Researcher: The target is a bacterial polymerase nucleotidyl transferase domain-containing protein.

Target sequence: MRRSKLQESILSMVEMKRIEALGRQIADRFRPERIILFGSYANGQPTEDSDVDLLVILPFEGYPFRVASAILSATNPDFAVDVLARTPEQIEQRLALGNDFIQEILEQGKVLHEATNAGMGK

Starting minibinder: MSEEARKFLEELGKGKMPSEIAKKFKKEYREDAAFKKLKKAVLESVPESEKIMIRAMLLFLRSYLKQ

Here is the predicted structure of the unmutated complex.
């Protein structure tokens, strides 16, 4: 049963606990080093039109957008989510080049998941 | 639909990567409002089965537009 239009209007923005639950689903299935919430949900005033933006940092080969697609397909969230997948090496490369977008995400984003010592011990 | 959405989909159809497409659209899509309009138009123009991959490609494109 779908919610009424009034209920959808009141609940049009995504609650943080649902975003955190998605973060746990991604962490369980993909074992990333970090998941960072960025964009309006992290440091702004989200609106009804805002998507949830996640940076997922994990090792992979191949195109990042294929990995992001795999993450979304596996978790199938029922709210609008965009995933940016990057390897740790890609993050370091972008920071070394002075990439303002990645730096802003890392400095102002909300960490939803961080692997304890995983990157250090392996 | 919108000319910008058609252009994005045409470039993808030619096999171009989002990083290559970003070079052609950088000025037009640096603004968040303009990018949101492009995203909406593109997603409305593709089948539901393709939307997950297209969303991923659009955010990847955005990461190049904002660097």
């Amino acid at each position: 049963m779908r919610r009424s239009k009034l209920q959808e209007s009141i609940l049009s923005m995504v609650e943080m606990k649902r975003i955190e639950a998605l973060g746990r689903q991604i962490a369980d299935r993909f074992r990333p080093e970090r998941i960072i919430l960025f964009g309006s949900y992290a440091n702004g005033q989200p609106t009804e039109d805002s998507d949830v933006d996640l940076l997922v940092i994990l090792p992979f080969e191949g195109y990042p957008f294929r990995v992001a697609s795999a993450i979304l397909s596996a978790t199938n969230p029922d709210f609008a989510v965009d995933v940016l997948a990057r390897t740790p090496e890609q993050i370091e490369q972008r920071l070394a080049l002075g990439n303002d977008f990645i730096q802003e995400i890392l400095e102002q984003g909300k960490v939803l998941h961080e692997a304890t010592n995983a990157g250090m011990g392996k | 639909m919108s000319e910008e959405a058609r252009k994005f989909l045409e470039e993808l159809g030619k096999g171009k990567m989002p990083s290559e497409i970003a070079k052609k659209f950088k000025k037009e899509y640096r603004e968040d409002a303009a990018f949101k309009k492009l995203k909406k138009a593109v997603l409305e123009s593709v089948p539901e089965s393709e939307k997950i991959m297209i969303r991923a490609m659009l955010l990847f494109l955005r990461s190049y537009l904002k660097q």

All structures and changes in binding discussed here are predictions, not measurements.

The first trial edits the binder with Pro18Ala, Lys39Met and Ser63His. How does it fare?

Modeller: It underperforms the starting design in silico, so that design remains the baseline. There, binder Pro18 rests on target Phe65, Lys39 forms salt bridges with target Asp51 and Asp82, and Ser63 hydrogen-bonds to target Arg86. The variant has no reliable pose, but losing the positive charge beside those aspartates is one plausible cost.

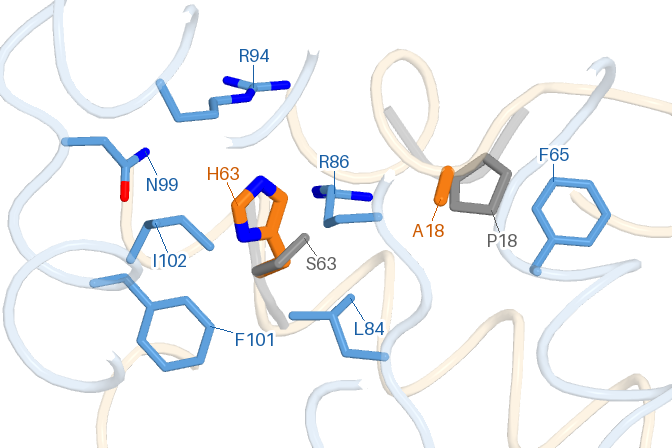
Ser63His and Pro18Ala are overlaid on the baseline pose near target Phe65 and Arg86, with old side chains gray, new ones orange and target residues blue. These views use one predicted model apiece and draw its polar contacts as dashes; the text goes by what most predictions agree on, which may be fewer bonds.

Researcher: What about Lys39Arg with Arg62Glu?

Modeller: The pair underperforms in silico. Arginine keeps the charge that binder Lys39 offers target Asp51 and Asp82, but changes its shape and reach. Binder Arg62 has no lasting target contact, though reversing its charge could matter near acidic residues. With the variant's placement uncertain, the contacts cannot separate these possibilities.

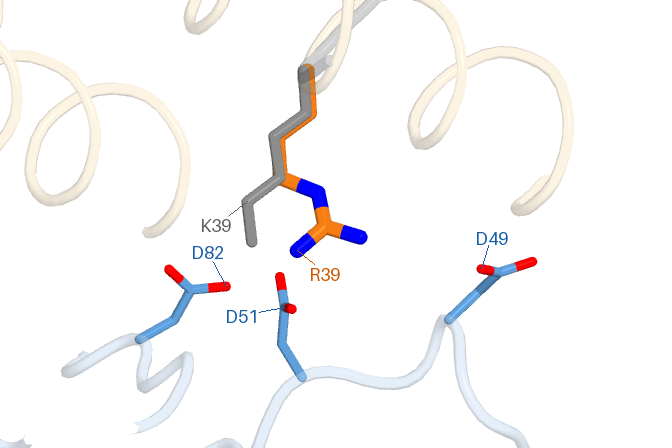
Lys39Arg is overlaid on the baseline pose beside target Asp49, Asp51 and Asp82.

Researcher: And Pro18Asn with Lys39Asn?

Modeller: This also underperforms in silico, without a dependable pose. Asparagine offers neither proline's nonpolar ring for target Phe65 nor lysine's charge for the target aspartates. Either loss could contribute.

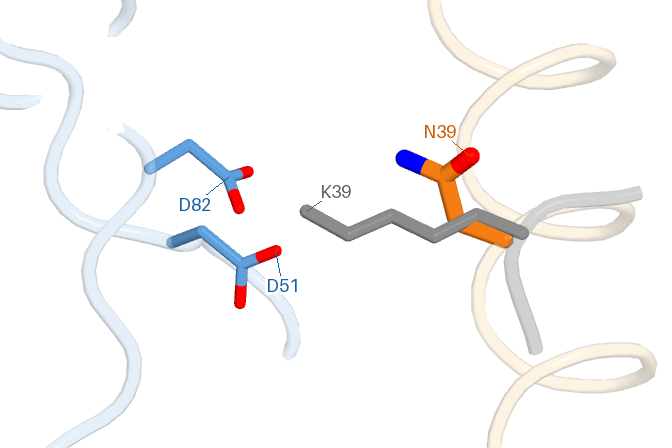
Lys39Asn is overlaid on the baseline pose beside target Asp51 and Asp82.

Researcher: What comes of Ile52Arg, Leu59Ile and Tyr64Gln?

Modeller: Together they outperform in silico and become the baseline. All lie in the binder's fourth helix, its main contact surface. Where Ile52 touches target Ser69 and Leu72, the longer Arg52 meets target Leu72 and Ser73 and hydrogen-bonds to Asn76. Binder Ile59 retains target Asp82 and Leu84 but loses Val83, while binder Gln64 preserves the hydrogen bond to target Arg94. Binder Arg62 also gains a salt bridge to target Asp53. No single edit can take the credit.

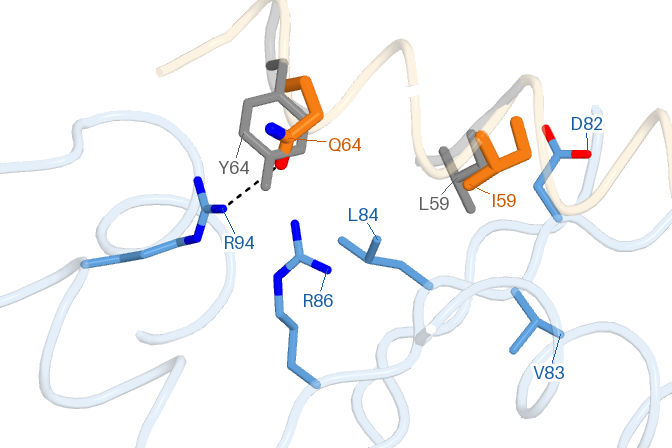
Leu59Ile and Tyr64Gln appear with target Asp82, Val83, Leu84 and Arg94.

Researcher: How do Arg52Asn, Ala56Thr and Lys66Trp do?

Modeller: They underperform by a wide margin in silico. In the baseline, binder Arg52 reaches target Asn76, Ala56 nestles against target Phe65, Ala68 and Ser69, and binder Lys66 lies on target Phe101. Branched threonine may crowd alanine's snug site, though there is no trustworthy pose to show it.

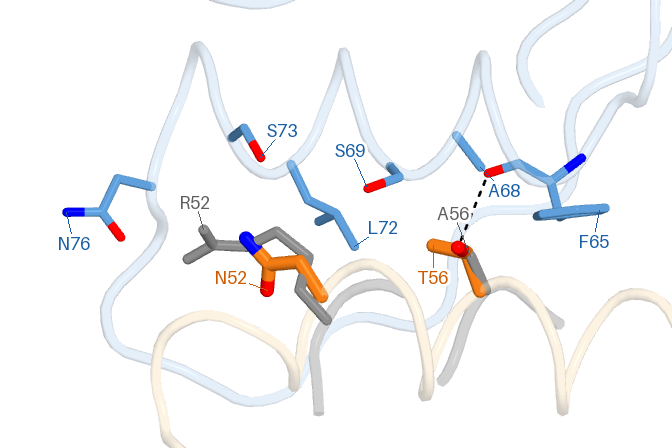
Ala56Thr and Arg52Asn appear with target Phe65, Ala68, Ser69 and Asn76.

Researcher: What happens with Met17Pro, Arg52Gly and Met57Phe?

Modeller: In silico, the variant heavily underperforms and cannot be placed reliably. Binder Met17, in a loop, and Met57 both normally touch target Phe65. Glycine at 52 removes the side chain that meets target Leu72 and Asn76, and may also loosen the helix.

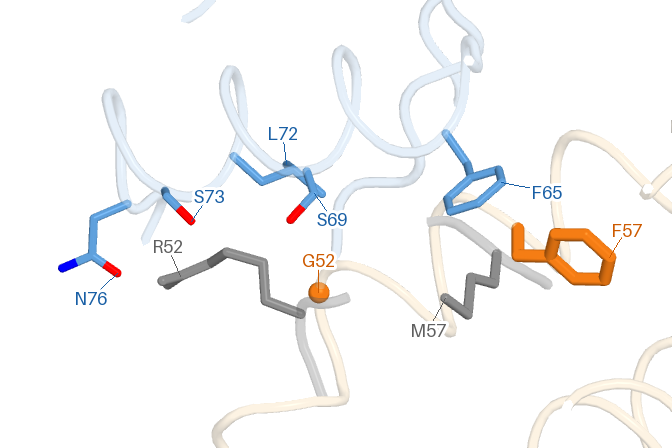
Arg52Gly and Met57Phe are shown near target Phe65, Leu72 and Asn76.

Researcher: And Ala56Pro with Lys66Glu?

Modeller: These greatly underperform in silico, leaving the pose unresolved. Proline lacks the backbone hydrogen a helix needs, so it probably distorts the binder where Ala56 meets target Phe65. Glutamate also shortens the side chain lying on target Phe101 and reverses its charge.

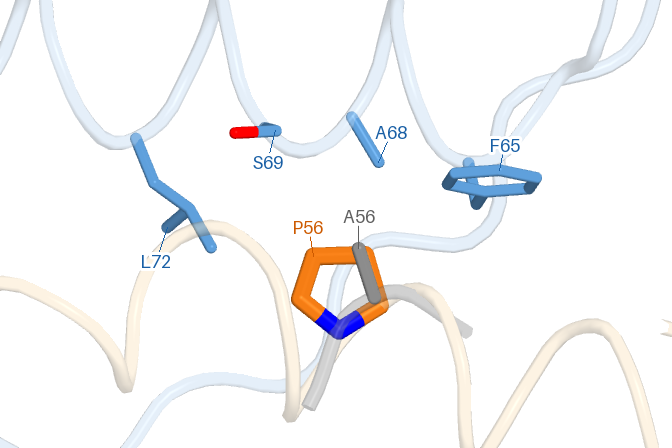
Ala56Pro is shown among target Phe65, Ala68, Ser69 and Leu72.

Researcher: What do Met53Arg and Phe60Asp give?

Modeller: A design that underperforms in silico. Binder Met53 sits against target Phe65 and Ser69, whereas arginine finds no steady partner. Binder Phe60 covers target Pro64, Phe65 and Arg86, whereas aspartate only grazes the first two. Nonpolar packing seems to be lost here without compensation.

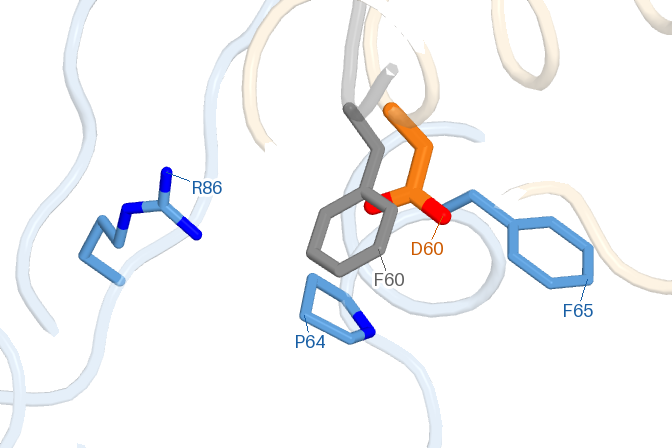
Phe60Asp appears beside target Pro64, Phe65 and Arg86.

Researcher: How about Ala56Met, Phe60Met and Gln64Asp?

Modeller: That set underperforms severely in silico. It puts a long side chain in alanine's small space, removes the ring beside target Pro64 and Phe65, and replaces the hydrogen-bond partner of target Arg94. Crowding at binder position 56 is plausible, but no convincing pose confirms it.

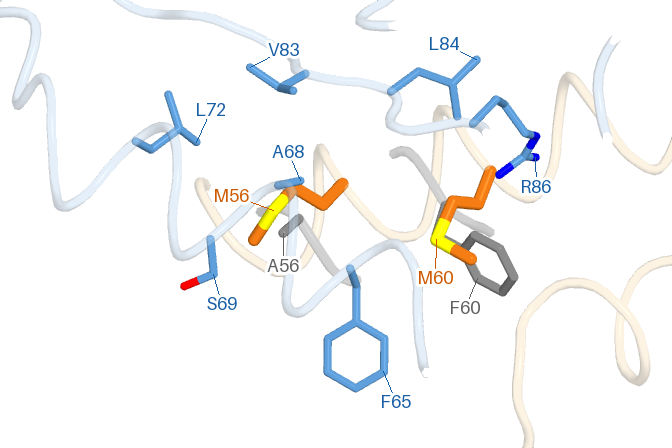
Ala56Met and Phe60Met appear with target Phe65, Ala68, Ser69 and Arg86.

Researcher: What does Ser63Asp do alone?

Modeller: It outperforms the baseline in silico and is carried forward. Serine touches target Leu84 and Phe101 and hydrogen-bonds to Arg86. Aspartate keeps the Leu84 contact and forms salt bridges with target Arg86 and Arg94, while the backbone of binder Lys66 gains a hydrogen bond to target Asn99. The gain belongs to this edit, probably because a negative charge suits those arginines.

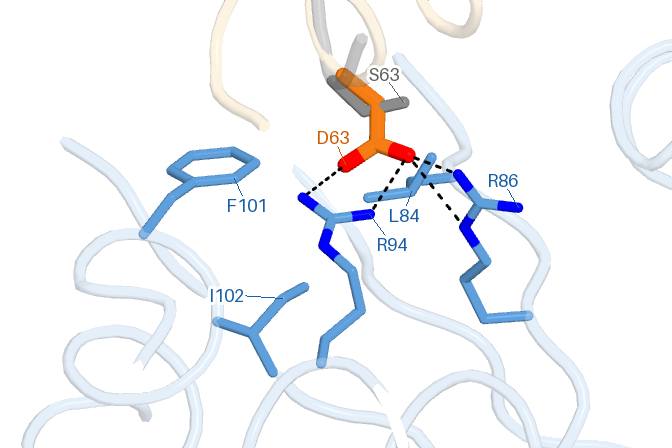
Ser63Asp is shown with target Leu84, Arg86, Arg94 and Phe101.

Researcher: And Arg55Phe with Ala56Tyr?

Modeller: They underperform sharply in silico, with no credible pose. Phenylalanine cannot replace the salt bridges from binder Arg55 to target Asp51 and Asp82, and tyrosine is probably too bulky for alanine's place.

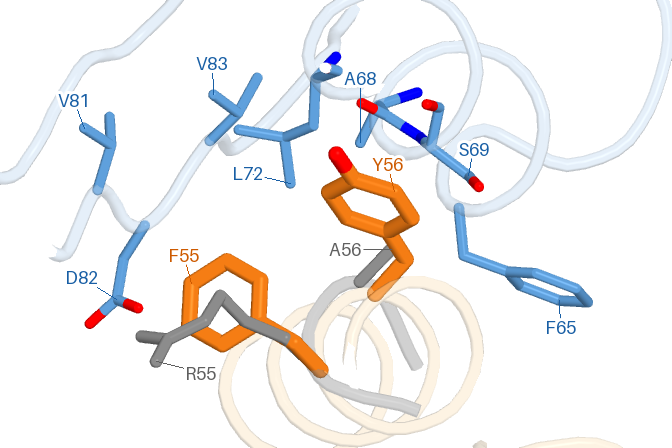
Ala56Tyr and Arg55Phe are overlaid on the baseline pose near target Phe65, Ser69 and Asp82.

Researcher: How do Met53Ile and Ala56Leu compare?

Modeller: In silico they underperform by a long way. Both original residues touch target Phe65 and Ser69, and both replacements remain nonpolar. That points to size or branching as the problem, although the variant's pose is uncertain.

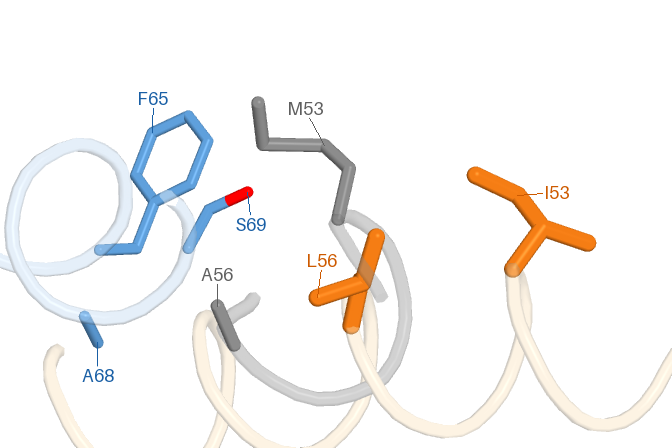
Ala56Leu and Met53Ile appear beside target Phe65, Ala68 and Ser69.

Researcher: What about Phe35Tyr with Phe60Asp?

Modeller: This pair outperforms in silico and becomes the baseline. Binder position 35, in the third helix, has no steady target contact either way. Binder Asp60 trades packing against target Pro64 and Phe65 for a salt bridge to Arg86. Nearby contacts shift, with binder Arg62 leaving target Asp53 for Phe101 and binder Ile59 reaching target Phe38. The earlier Phe60Asp variant includes Met53Arg and lacks Asp63 and Tyr35, so the edit's company appears to matter.

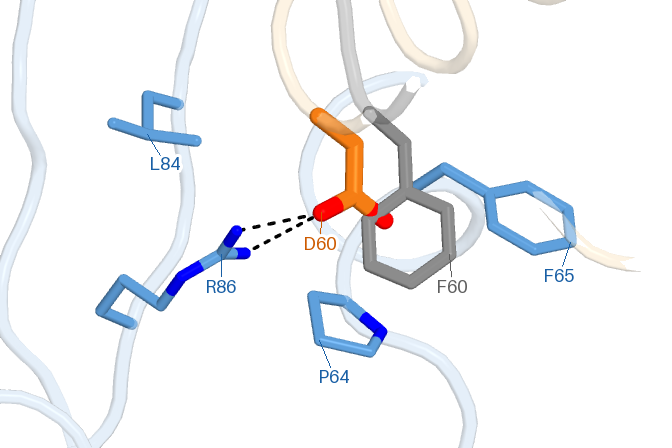
Phe60Asp is shown with target Pro64, Phe65, Leu84 and Arg86.

Researcher: What follows from Arg52His, Ala56Thr and Met57Ser?

Modeller: The design strongly underperforms in silico. Binder His52 keeps target Leu72 but loses arginine's hydrogen bonds to target Asn76 and the Pro77 backbone. Binder Ser57 scarcely reaches target Phe65, which methionine covers. Binder Thr56 actually adds contacts, including a hydrogen bond to that phenylalanine's backbone, but binder Met53 and Ile59 lose some packing. The losses apparently outweigh the additions.

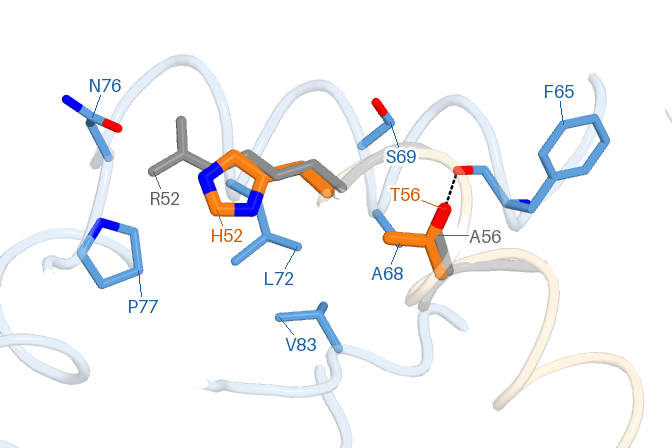
Ala56Thr and Arg52His appear with target Phe65, Leu72, Asn76 and Pro77.

Researcher: And Arg52Ile with Ile59Gln?

Modeller: They outperform in silico, and both are kept. Binder Ile52 gives up arginine's hydrogen bonds and lies against target Ser69 and Leu72 again. Binder Gln59 loses target Phe38 but runs along the target strand from Asp82 to Leu84, hydrogen-bonding to Asp53 and the Asp82 backbone. Binder Arg62 regains its salt bridge to target Asp53. Glutamine may suit this strand because it both packs and satisfies polar groups.

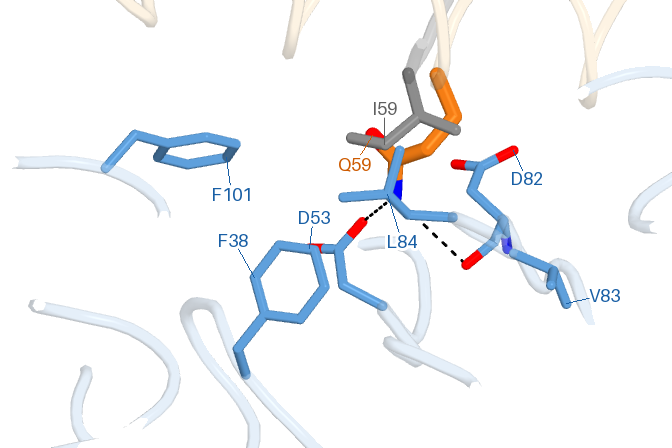
Ile59Gln is shown with target Phe38, Asp53, Asp82 and Leu84.

Researcher: How do Met17Pro, Met53Leu and Ala56Ser fare?

Modeller: The trio outperforms in silico, making a new baseline. Binder Pro17 keeps target Tyr63 but leaves Phe65, and binder Leu53 keeps target Phe65 but leaves Ser69. Binder Ser56 preserves alanine's packing and adds a hydrogen bond to the target Ser69 backbone. Serine may be small enough to bond without crowding, though its effect is not isolated.

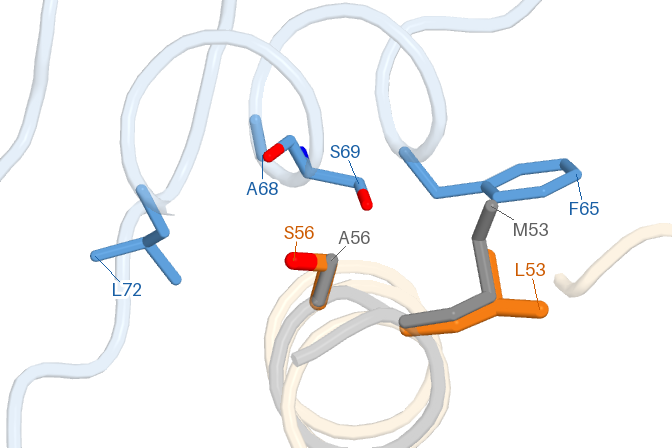
Ala56Ser and Met53Leu appear among target Phe65, Ala68, Ser69 and Leu72.

Researcher: What about Arg62His, Gln64Met and Lys66Met?

Modeller: These underperform substantially in silico. Binder His62 loses the salt bridge to target Asp53 and only brushes Phe101. Binder Met66 still touches target Phe101, but its backbone bond to target Asn99 is gone, while binder position 64 is marginal either way. The unedited binder Gln59 also loses its hydrogen bonds, suggesting that these polar contacts support one another.

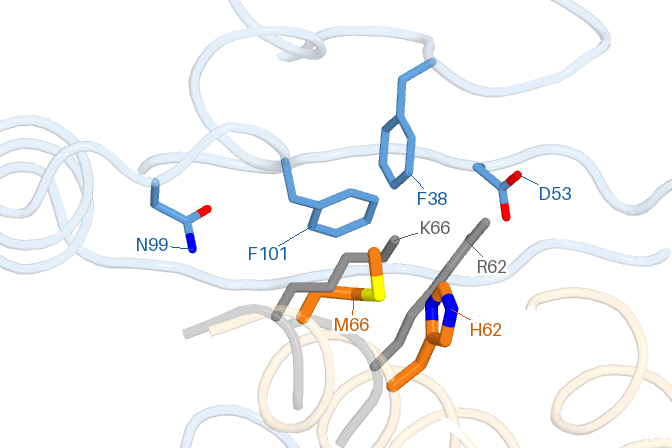
Lys66Met and Arg62His are shown near target Asp53, Asn99 and Phe101.

Researcher: And Glu4Ala, Leu61Phe and Gln64Tyr?

Modeller: This combination outperforms in silico and is retained. Binder positions 4 and 61 have no persistent target contact before or after, and Tyr64 loses glutamine's faint touch on target Arg86 and Arg94. The backbone bond from binder Lys66 to target Asn99 disappears too. The contacts do not explain this gain.

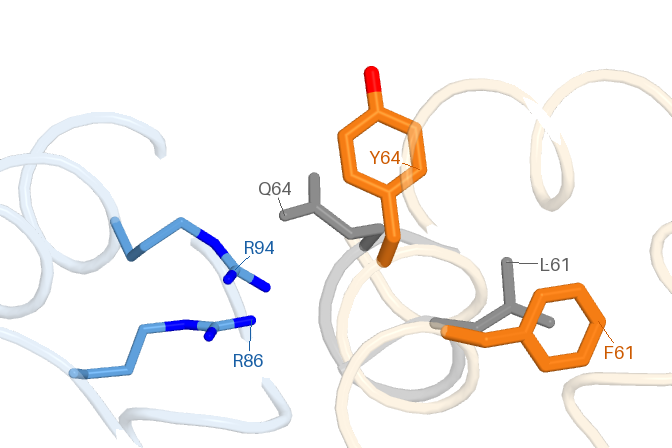
Gln64Tyr and Leu61Phe appear with target Arg86 and Arg94.

Researcher: Which design is best overall?

Modeller: That last one, which far outperforms the start in silico. It carries Glu4Ala, Met17Pro, Phe35Tyr, Met53Leu, Ala56Ser, Leu59Gln, Phe60Asp, Leu61Phe and Ser63Asp, with Ile52 and Tyr64 restored.

Final sequence: MSEAARKFLEELGKGKPPSEIAKKFKKEYREDAAYKKLKKAVLESVPESEKILIRSMLQDFRDYLKQ

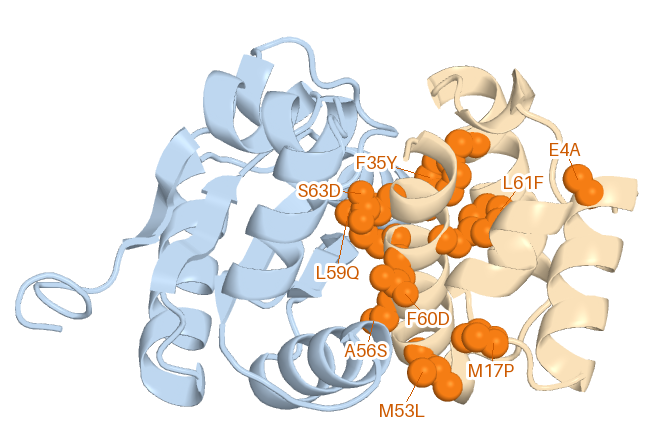
The whole final complex shows the target in pale blue and the binder in pale orange, with side chains that differ from the start as orange spheres.

Researcher: So what does this target want from a binder?

Modeller: The predictions favor a helix that matches the target's charged and nonpolar patches. Binder Lys39, from the neighboring helix, and Arg55 offer positive charge to target Asp51 and Asp82, as binder Arg62 does to target Asp53. Binder Asp60 and Asp63 offer negative charge to target Arg86, with Asp63 also reaching target Arg94. Only Ser63Asp is tested alone, so the other preferences are less certain.

Nonpolar side chains at binder positions 17, 18, 52, 53 and 57 cover target Tyr63, Phe65 and Leu72, and binder Lys66 lies on target Phe101. The predictions also favor glutamine at binder position 59, for packing and hydrogen bonds along the target strand, and a small residue, serine or alanine, at 56. They disfavor designs that put proline or anything bulkier than serine at 56, remove the positive charges at 39, 55 or 62, or strip packing from target Phe65 without a compensating contact.